# A nanobody against a Bradyrhizobium DUF1488 family protein

The nanobody covered a patch of this Bradyrhizobium DUF1488 family protein where strands, a helix end and the following loop offered acidic side chains among hydrophobic ones.

Target sequence: MSDGLPEMPLTSDPSGEFDASNNEALFFAMFAGDDRIDCRVDIAALRDRAAPDGTSPNDLIETFKRHRSTIERIASEQYDTGATMPVVRTHQLTPG

Starting nanobody: QVQLVESGGGLVQAGGSLRLSCAASGFTSSIRPMAWYRQAPGKEREWVAAISASGSNTRYADSVKGRFTISRDNAKNTVYLQMNSLKPEDTAVYYCNVATISSSGIPDEYWGQGTQVTVSA

Computed backbone of the complex, before any changes:
Amino acid sequence: MSDGLPEMPLTSDPSGEFDASNNEALFFAMFAGDDRIDCRVDIAALRDRAAPDGTSPNDLIETFKRHRSTIERIASEQYDTGATMPVVRTHQLTPG
Amino acid sequence: QVQLVESGGGLVQAGGSLRLSCAASGFTSSIRPMAWYRQAPGKEREWVAAISASGSNTRYADSVKGRFTISRDNAKNTVYLQMNSLKPEDTAVYYCNVATISSSGIPDEYWGQGTQVTVSA
Repeated sequence: MSDGLPEMPLTSDPSGEFDASNNEALFFAMFAGDDRIDCRVDIAALRDRAAPDGTSPNDLIETFKRHRSTIERIASEQYDTGATMPVVRTHQLTPG
Repeated sequence: QVQLVESGGGLVQAGGSLRLSCAASGFTSSIRPMAWYRQAPGKEREWVAAISASGSNTRYADSVKGRFTISRDNAKNTVYLQMNSLKPEDTAVYYCNVATISSSGIPDEYWGQGTQVTVSA
């Protein structure tokens, strides 16, 4: 089955862990099989989506959690086209 | 200090083969996903192939599927690109690429100096 299908998506981290200690980006893992792929989402992207939630550190974490599936889909798409560390940026994060 | 060194480029006739190597050094403790890119004169750099840390997940641009194979030998910290059925359109400088996160949490991206591949008709 090597017919060029583009769906070799990353899978979610079953631990659900993330690192929000950096003030420029939130980091999380995804997996290509057993292989860890480091990913990130810009804090600016979360802040732009946080208008109904507020922008405190806890608010941005809740924004991440609420949008995590969309963020991960975007990261997986970037991985499929060559990214070795996917980055989700402001314009990529749309309401889902 | 991450360093990437590509080798194996050269002049080859259409239909021929070359094998590129990318030797990586300076990683403190982790094997990373890596990718090959290429840039032809006057064109933007384009992605060619990528490989996961273990080597079990590989991905290819449509233009090279079926002709190129990416692989790695983690004991040597080296990634390979086997290029078969080469076409003049494959003429480019080939670069390997890795991204890391520094100890201060800043993403860093590293590129090699590149190796020239020239495919004559």

Numbering is sequential along each chain, without an antibody scheme. Initially, the binder's CDR1 reached target Ile37, Asp38 and Thr84, CDR2 lay against Ala32, Asp35, Tyr79 and Asp80, and CDR3 met Phe27, Asp38, Arg40, Thr84 and Met85.

All structures were predicted, and every verdict on binding was computed from them rather than measured. Each variant was built on the baseline, the best design up to that point, and compared with it.

## p.Ala99Arg and p.Ile101Arg

In CDR3, Ala99 had packed against target Met85 and hydrogen-bonded through its backbone to Thr84, while Ile101 lay against target Phe27, Asp38 and Met85. With both changed to arginine, predicted affinity rose, and this variant became the baseline.

Arg99 hydrogen-bonded to the target's Met85 backbone. Arg101 still packed against target Phe27 and Asp38 and formed a salt bridge with Asp19, despite the nearby positive charge of Arg36. Arginine's long stem and charged tip probably suited this mixed surface, although neither mutation could be credited alone.

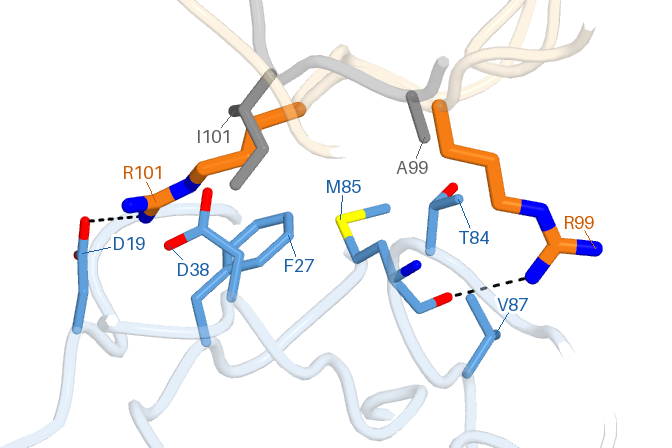
Mutations p.Ala99Arg and p.Ile101Arg near target Asp19, Phe27, Asp38 and Met85, with old side chains gray, new ones orange and target residues blue. Each close-up shows one of several predicted models, with close polar atoms joined by dashes; only those that persist from model to model count as bonds in the text.

## p.Ser104Arg

Ser104 in CDR3 had hydrogen-bonded to target Glu24. Arginine left predicted affinity essentially unchanged and was not kept. It only grazed Glu24, so placing opposite charges nearby did not ensure a salt bridge.

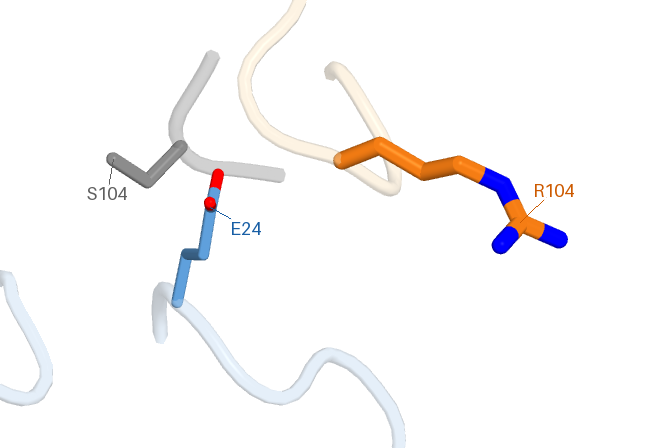
Mutation p.Ser104Arg beside target Glu24, with the old binder superposed on the new pose.

## p.Asn57Phe

CDR2's Asn57 had rested on target Ala32 and hydrogen-bonded to Tyr79. Predicted affinity fell with phenylalanine. The ring packed against target Met8, Ala32, Gly33 and Asp35, but the Tyr79 bond disappeared, as did one from binder Ser56 to Asp35. Extra packing apparently could not replace polar contacts.

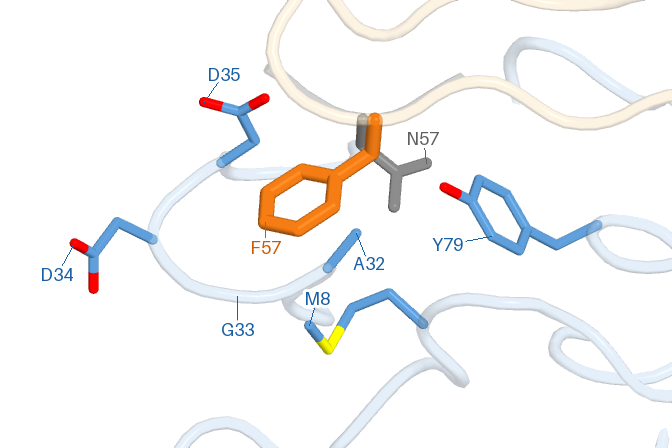
Mutation p.Asn57Phe among target Met8, Ala32, Asp35 and Tyr79.

## p.Ser52His and p.Arg59Glu

In CDR2, Ser52 had hydrogen-bonded to target Asp35, and Arg59 to both the side chain and backbone of target Tyr79. Mutating them together sent predicted affinity sharply down, leaving no reliable model of the complex. Histidine may have crowded Asp35, or glutamate been repelled by target Glu7 and Asp80; the pair could not distinguish these possibilities.

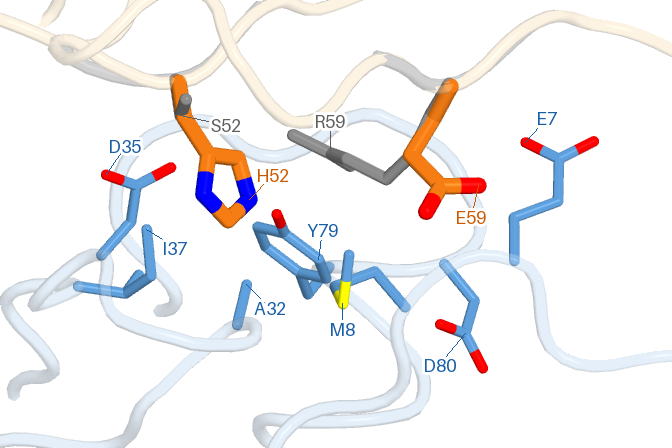
Mutations p.Ser52His and p.Arg59Glu superposed on the baseline pose, near target Glu7, Asp35, Tyr79 and Asp80.

## p.Pro33Asp

Pro33 in CDR1 had packed against target Thr84. Aspartate brought a fall in predicted affinity. It hydrogen-bonded to target Tyr79, but the binder shifted and, despite some new contacts, lost the bonds from its Asn57 to Tyr79, Arg99 to Met85 and Arg101 to Asp19. Proline probably helped hold the binder in register.

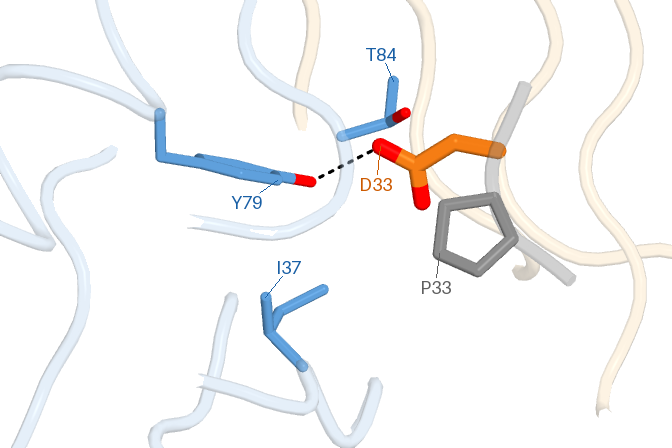
Mutation p.Pro33Asp beside target Ile37, Tyr79 and Thr84.

## p.Arg101Leu

Arg101 had bridged to target Asp19 while lying against Phe27 and Asp38. With leucine, predicted affinity fell steeply, and the binder could not be placed with confidence. Losing the salt bridge was a plausible cause, though the starting design had managed with isoleucine here when position 99 was alanine.

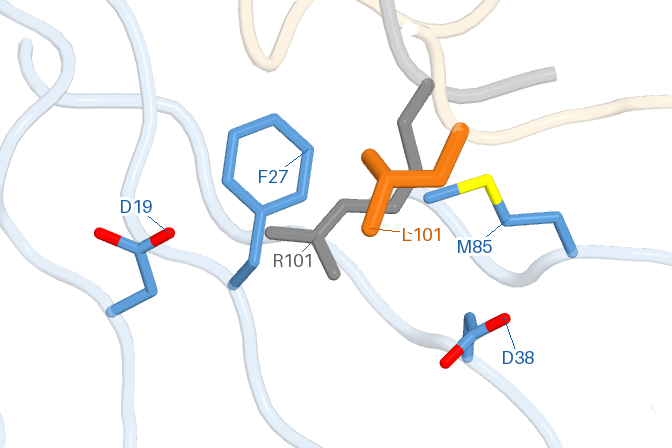
Mutation p.Arg101Leu near target Asp19, Phe27, Asp38 and Met85.

## p.Arg32Ser and p.Ser104Lys

Binder Arg32 had formed a salt bridge with target Asp38, and Ser104 a hydrogen bond with target Glu24. This pair of mutations lowered predicted affinity. Ser32 made no lasting contact, and Lys104 merely brushed target Asn22. Since position 104 had tolerated arginine, the missing salt bridge was the likelier cause, though it was not tested alone.

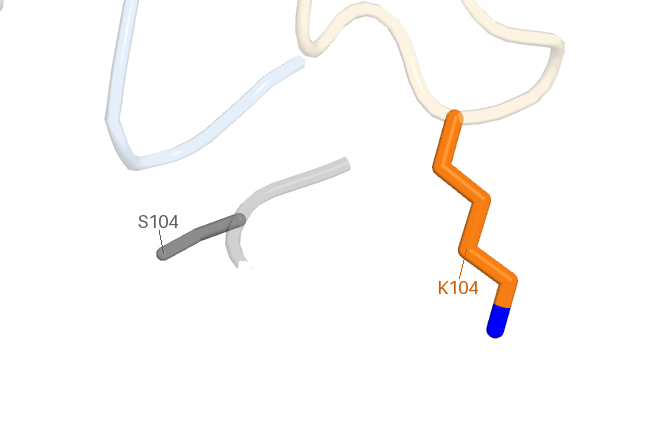
Mutation p.Ser104Lys, with the old binder superposed on the new pose and no target residue close enough to draw.

## p.Arg59Leu

Here Arg59, which had packed against and hydrogen-bonded to target Tyr79, was mutated by itself. Predicted affinity plunged, and no dependable pose emerged. Leucine, like the earlier glutamate, lacked arginine's reach, hydrogen-bond donors and positive charge, which probably all mattered beside this acidic helix end.

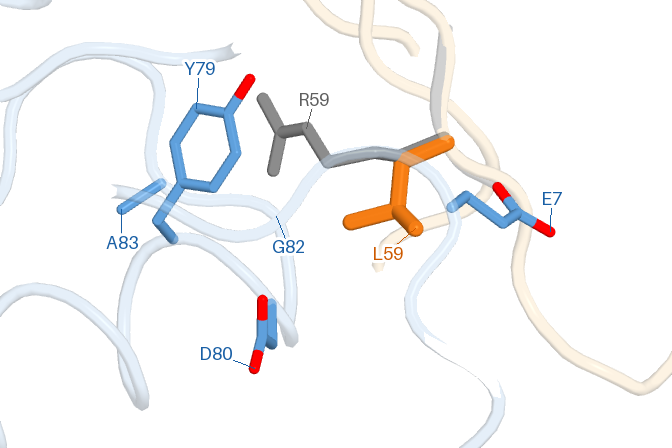
Mutation p.Arg59Leu superposed on the baseline pose, near target Glu7, Tyr79 and Asp80.

## p.Arg101Phe

Phenylalanine replaced the arginine that had contacted target Asp19, Phe27 and Asp38. A large fall in predicted affinity followed, with the binder's position left uncertain. Together with the leucine result, this suggested that hydrophobic packing could not substitute for the charged tip in this baseline.

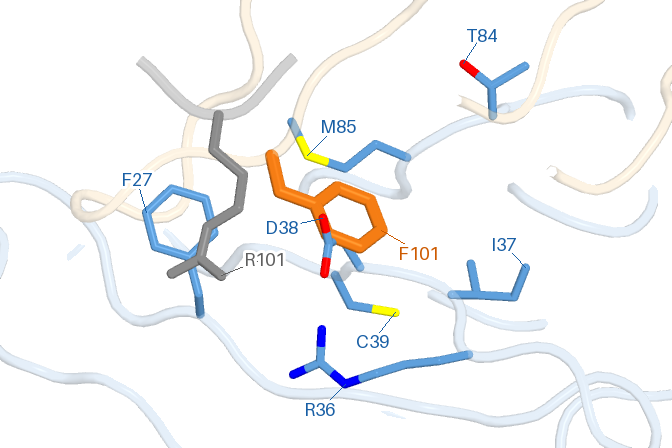
Mutation p.Arg101Phe superposed on the baseline pose, near target Phe27, Arg36, Asp38 and Met85.

## p.Asn97Ser

Asn97, at the base of CDR3, had only skimmed target Thr84. Predicted affinity fell with serine, which made no consistent contact. The pose moved and binder Arg101 came away from target Asp38, hinting that asparagine supported the loop's shape.

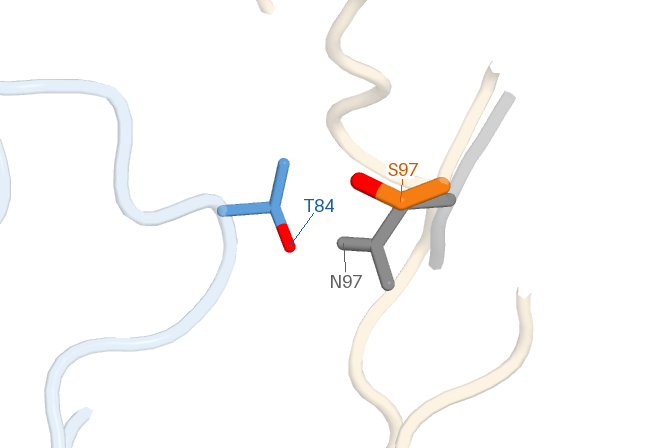
Mutation p.Asn97Ser near target Thr84.

## p.Ala35Ile

Binder Ala35, at the end of CDR1, had made glancing contact with target Gly82 and Thr84. Isoleucine drove predicted affinity far down and yielded no trustworthy pose. There may have been too little room for a branched side chain under this target loop.

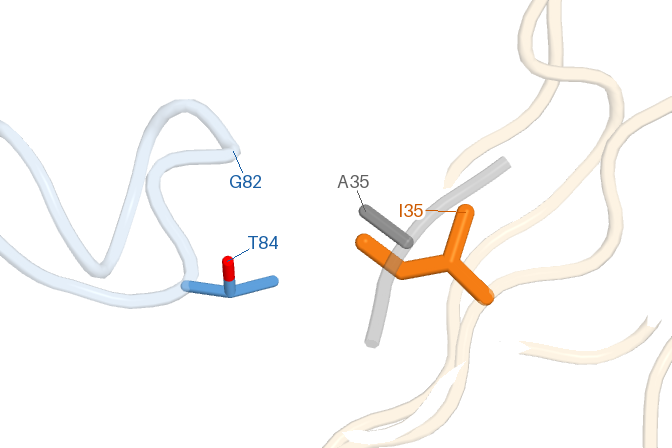
Mutation p.Ala35Ile facing target Gly82 and Thr84.

## p.Ser102Trp

Ser102 in CDR3 had lightly touched target Asn22 and Arg40. With tryptophan, predicted affinity declined. The large ring only brushed Asn22, apparently finding no pocket, but the contacts did not explain the loss.

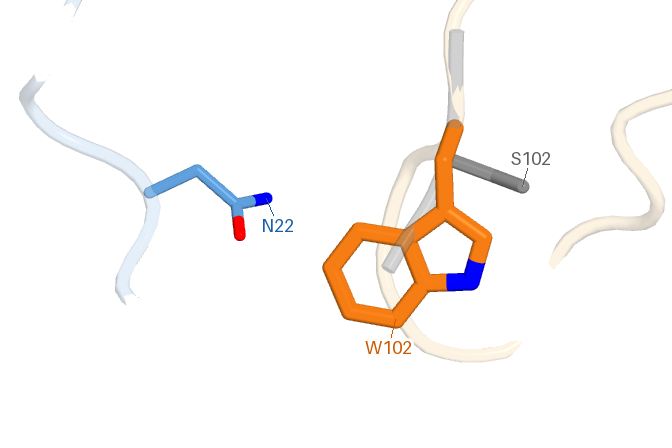
Mutation p.Ser102Trp beside target Asn22.

## p.Met34Thr and p.Thr100Trp

Met34 in CDR1 had grazed target Thr84, and Thr100 in CDR3 had grazed target Met85. Predicted affinity fell for the pair. Both contacts stayed marginal and offered no explanation. Methionine here usually points into the nanobody core, so altered internal packing was one possibility.

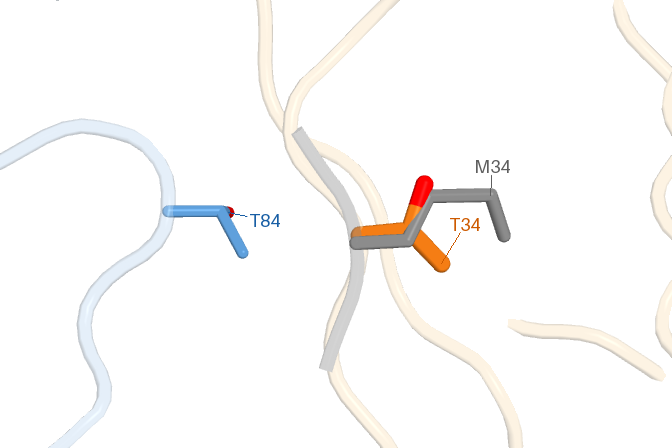
Mutation p.Met34Thr near target Thr84.

## p.Ser52Thr

Ser52 had packed against and hydrogen-bonded to target Asp35. Threonine raised predicted affinity and was carried into the baseline.

It preserved both contacts while its neighbors rearranged. Binder Asn57 exchanged its bond with target Tyr79 for bonds to Asp35 and the Ala32 backbone, and binder Ser56 released Asp35. The added methyl group may have settled CDR2 while sparing the useful hydroxyl.

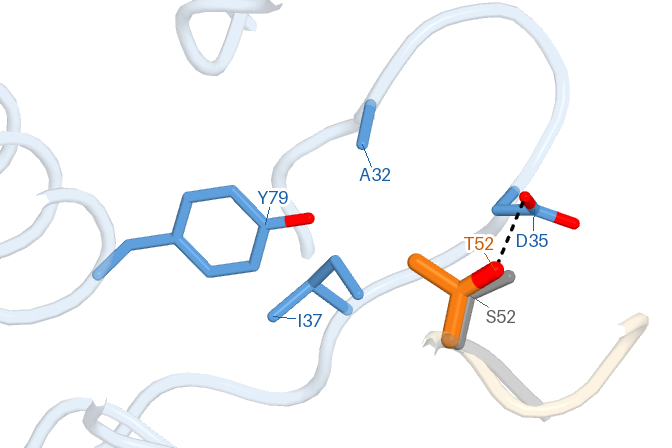
Mutation p.Ser52Thr among target Ala32, Asp35, Ile37 and Tyr79.

## p.Thr100Pro

Thr100, between the two introduced arginines, had made only slight contact with target Met85. Predicted affinity fell heavily with proline, and the model gave no credible placement. Proline restricts the backbone and removes its amide hydrogen, which may have distorted the stretch presenting both arginines.

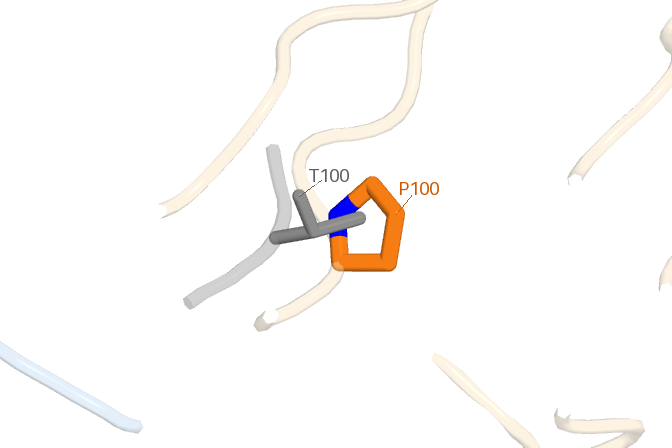
Mutation p.Thr100Pro, with no target residue close enough to draw.

## p.Ala50Leu

Ala50, at the start of CDR2, had just reached target Gly82. Predicted affinity rose with leucine, giving a new baseline.

Leu50 packed against target Tyr79, Gly82 and Thr84, probably filling space that alanine had left empty. Binder Arg59 also traded its bond to the target's Tyr79 backbone for a backbone hydrogen bond and a salt bridge with Asp80.

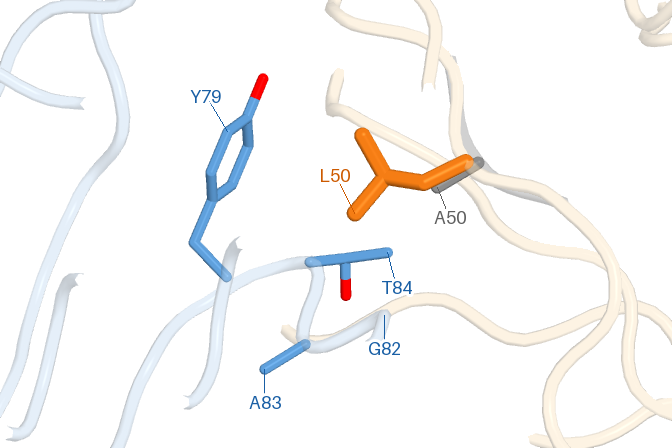
Mutation p.Ala50Leu against target Tyr79, Gly82, Ala83 and Thr84.

## The best design

The best design combined p.Ala50Leu, p.Ser52Thr, p.Ala99Arg and p.Ile101Arg. Its predicted affinity was far above that of the start, and its interface was modelled with confidence.

Final nanobody: QVQLVESGGGLVQAGGSLRLSCAASGFTSSIRPMAWYRQAPGKEREWVALITASGSNTRYADSVKGRFTISRDNAKNTVYLQMNSLKPEDTAVYYCNVRTRSSSGIPDEYWGQGTQVTVSA

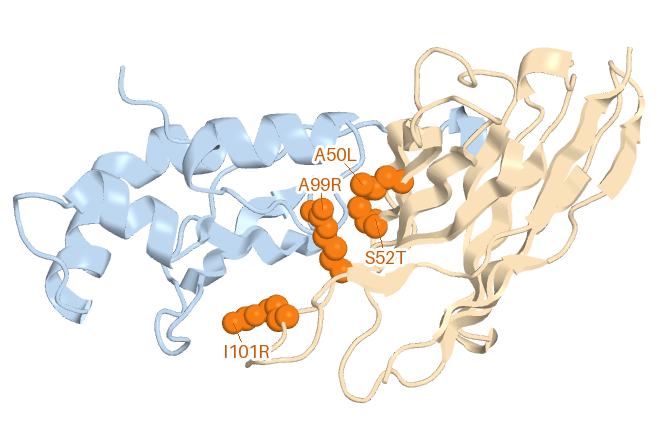
The whole final complex, with the target pale blue, the binder pale orange and the mutated side chains as orange spheres.

## What this target wants from a binder

The predictions favored arginines that reached the target's acidic groups: binder Arg59 to Asp80, Arg101 to Asp19 and, less certainly, Arg32 to Asp38. Binder Arg99 held the target's Met85 backbone, although its contribution was never isolated. Around target Asp35, they favored compact hydrogen-bond donors, supplied by binder Thr52, Ser54 and Asn57.

Hydrophobic packing was favored against the target stretch from Tyr79 to Thr84, where binder Leu50 joined Pro33 and framework Trp47. Binder position 35 did better with alanine than isoleucine, and position 97 with asparagine than serine.

The predictions argued against hydrophobic replacements for binder Asn57, Arg59 or Arg101, aspartate at 33, proline at 100 and tryptophan at 102. Added charge or bulk was favored only where the new side chain found a partner on the target.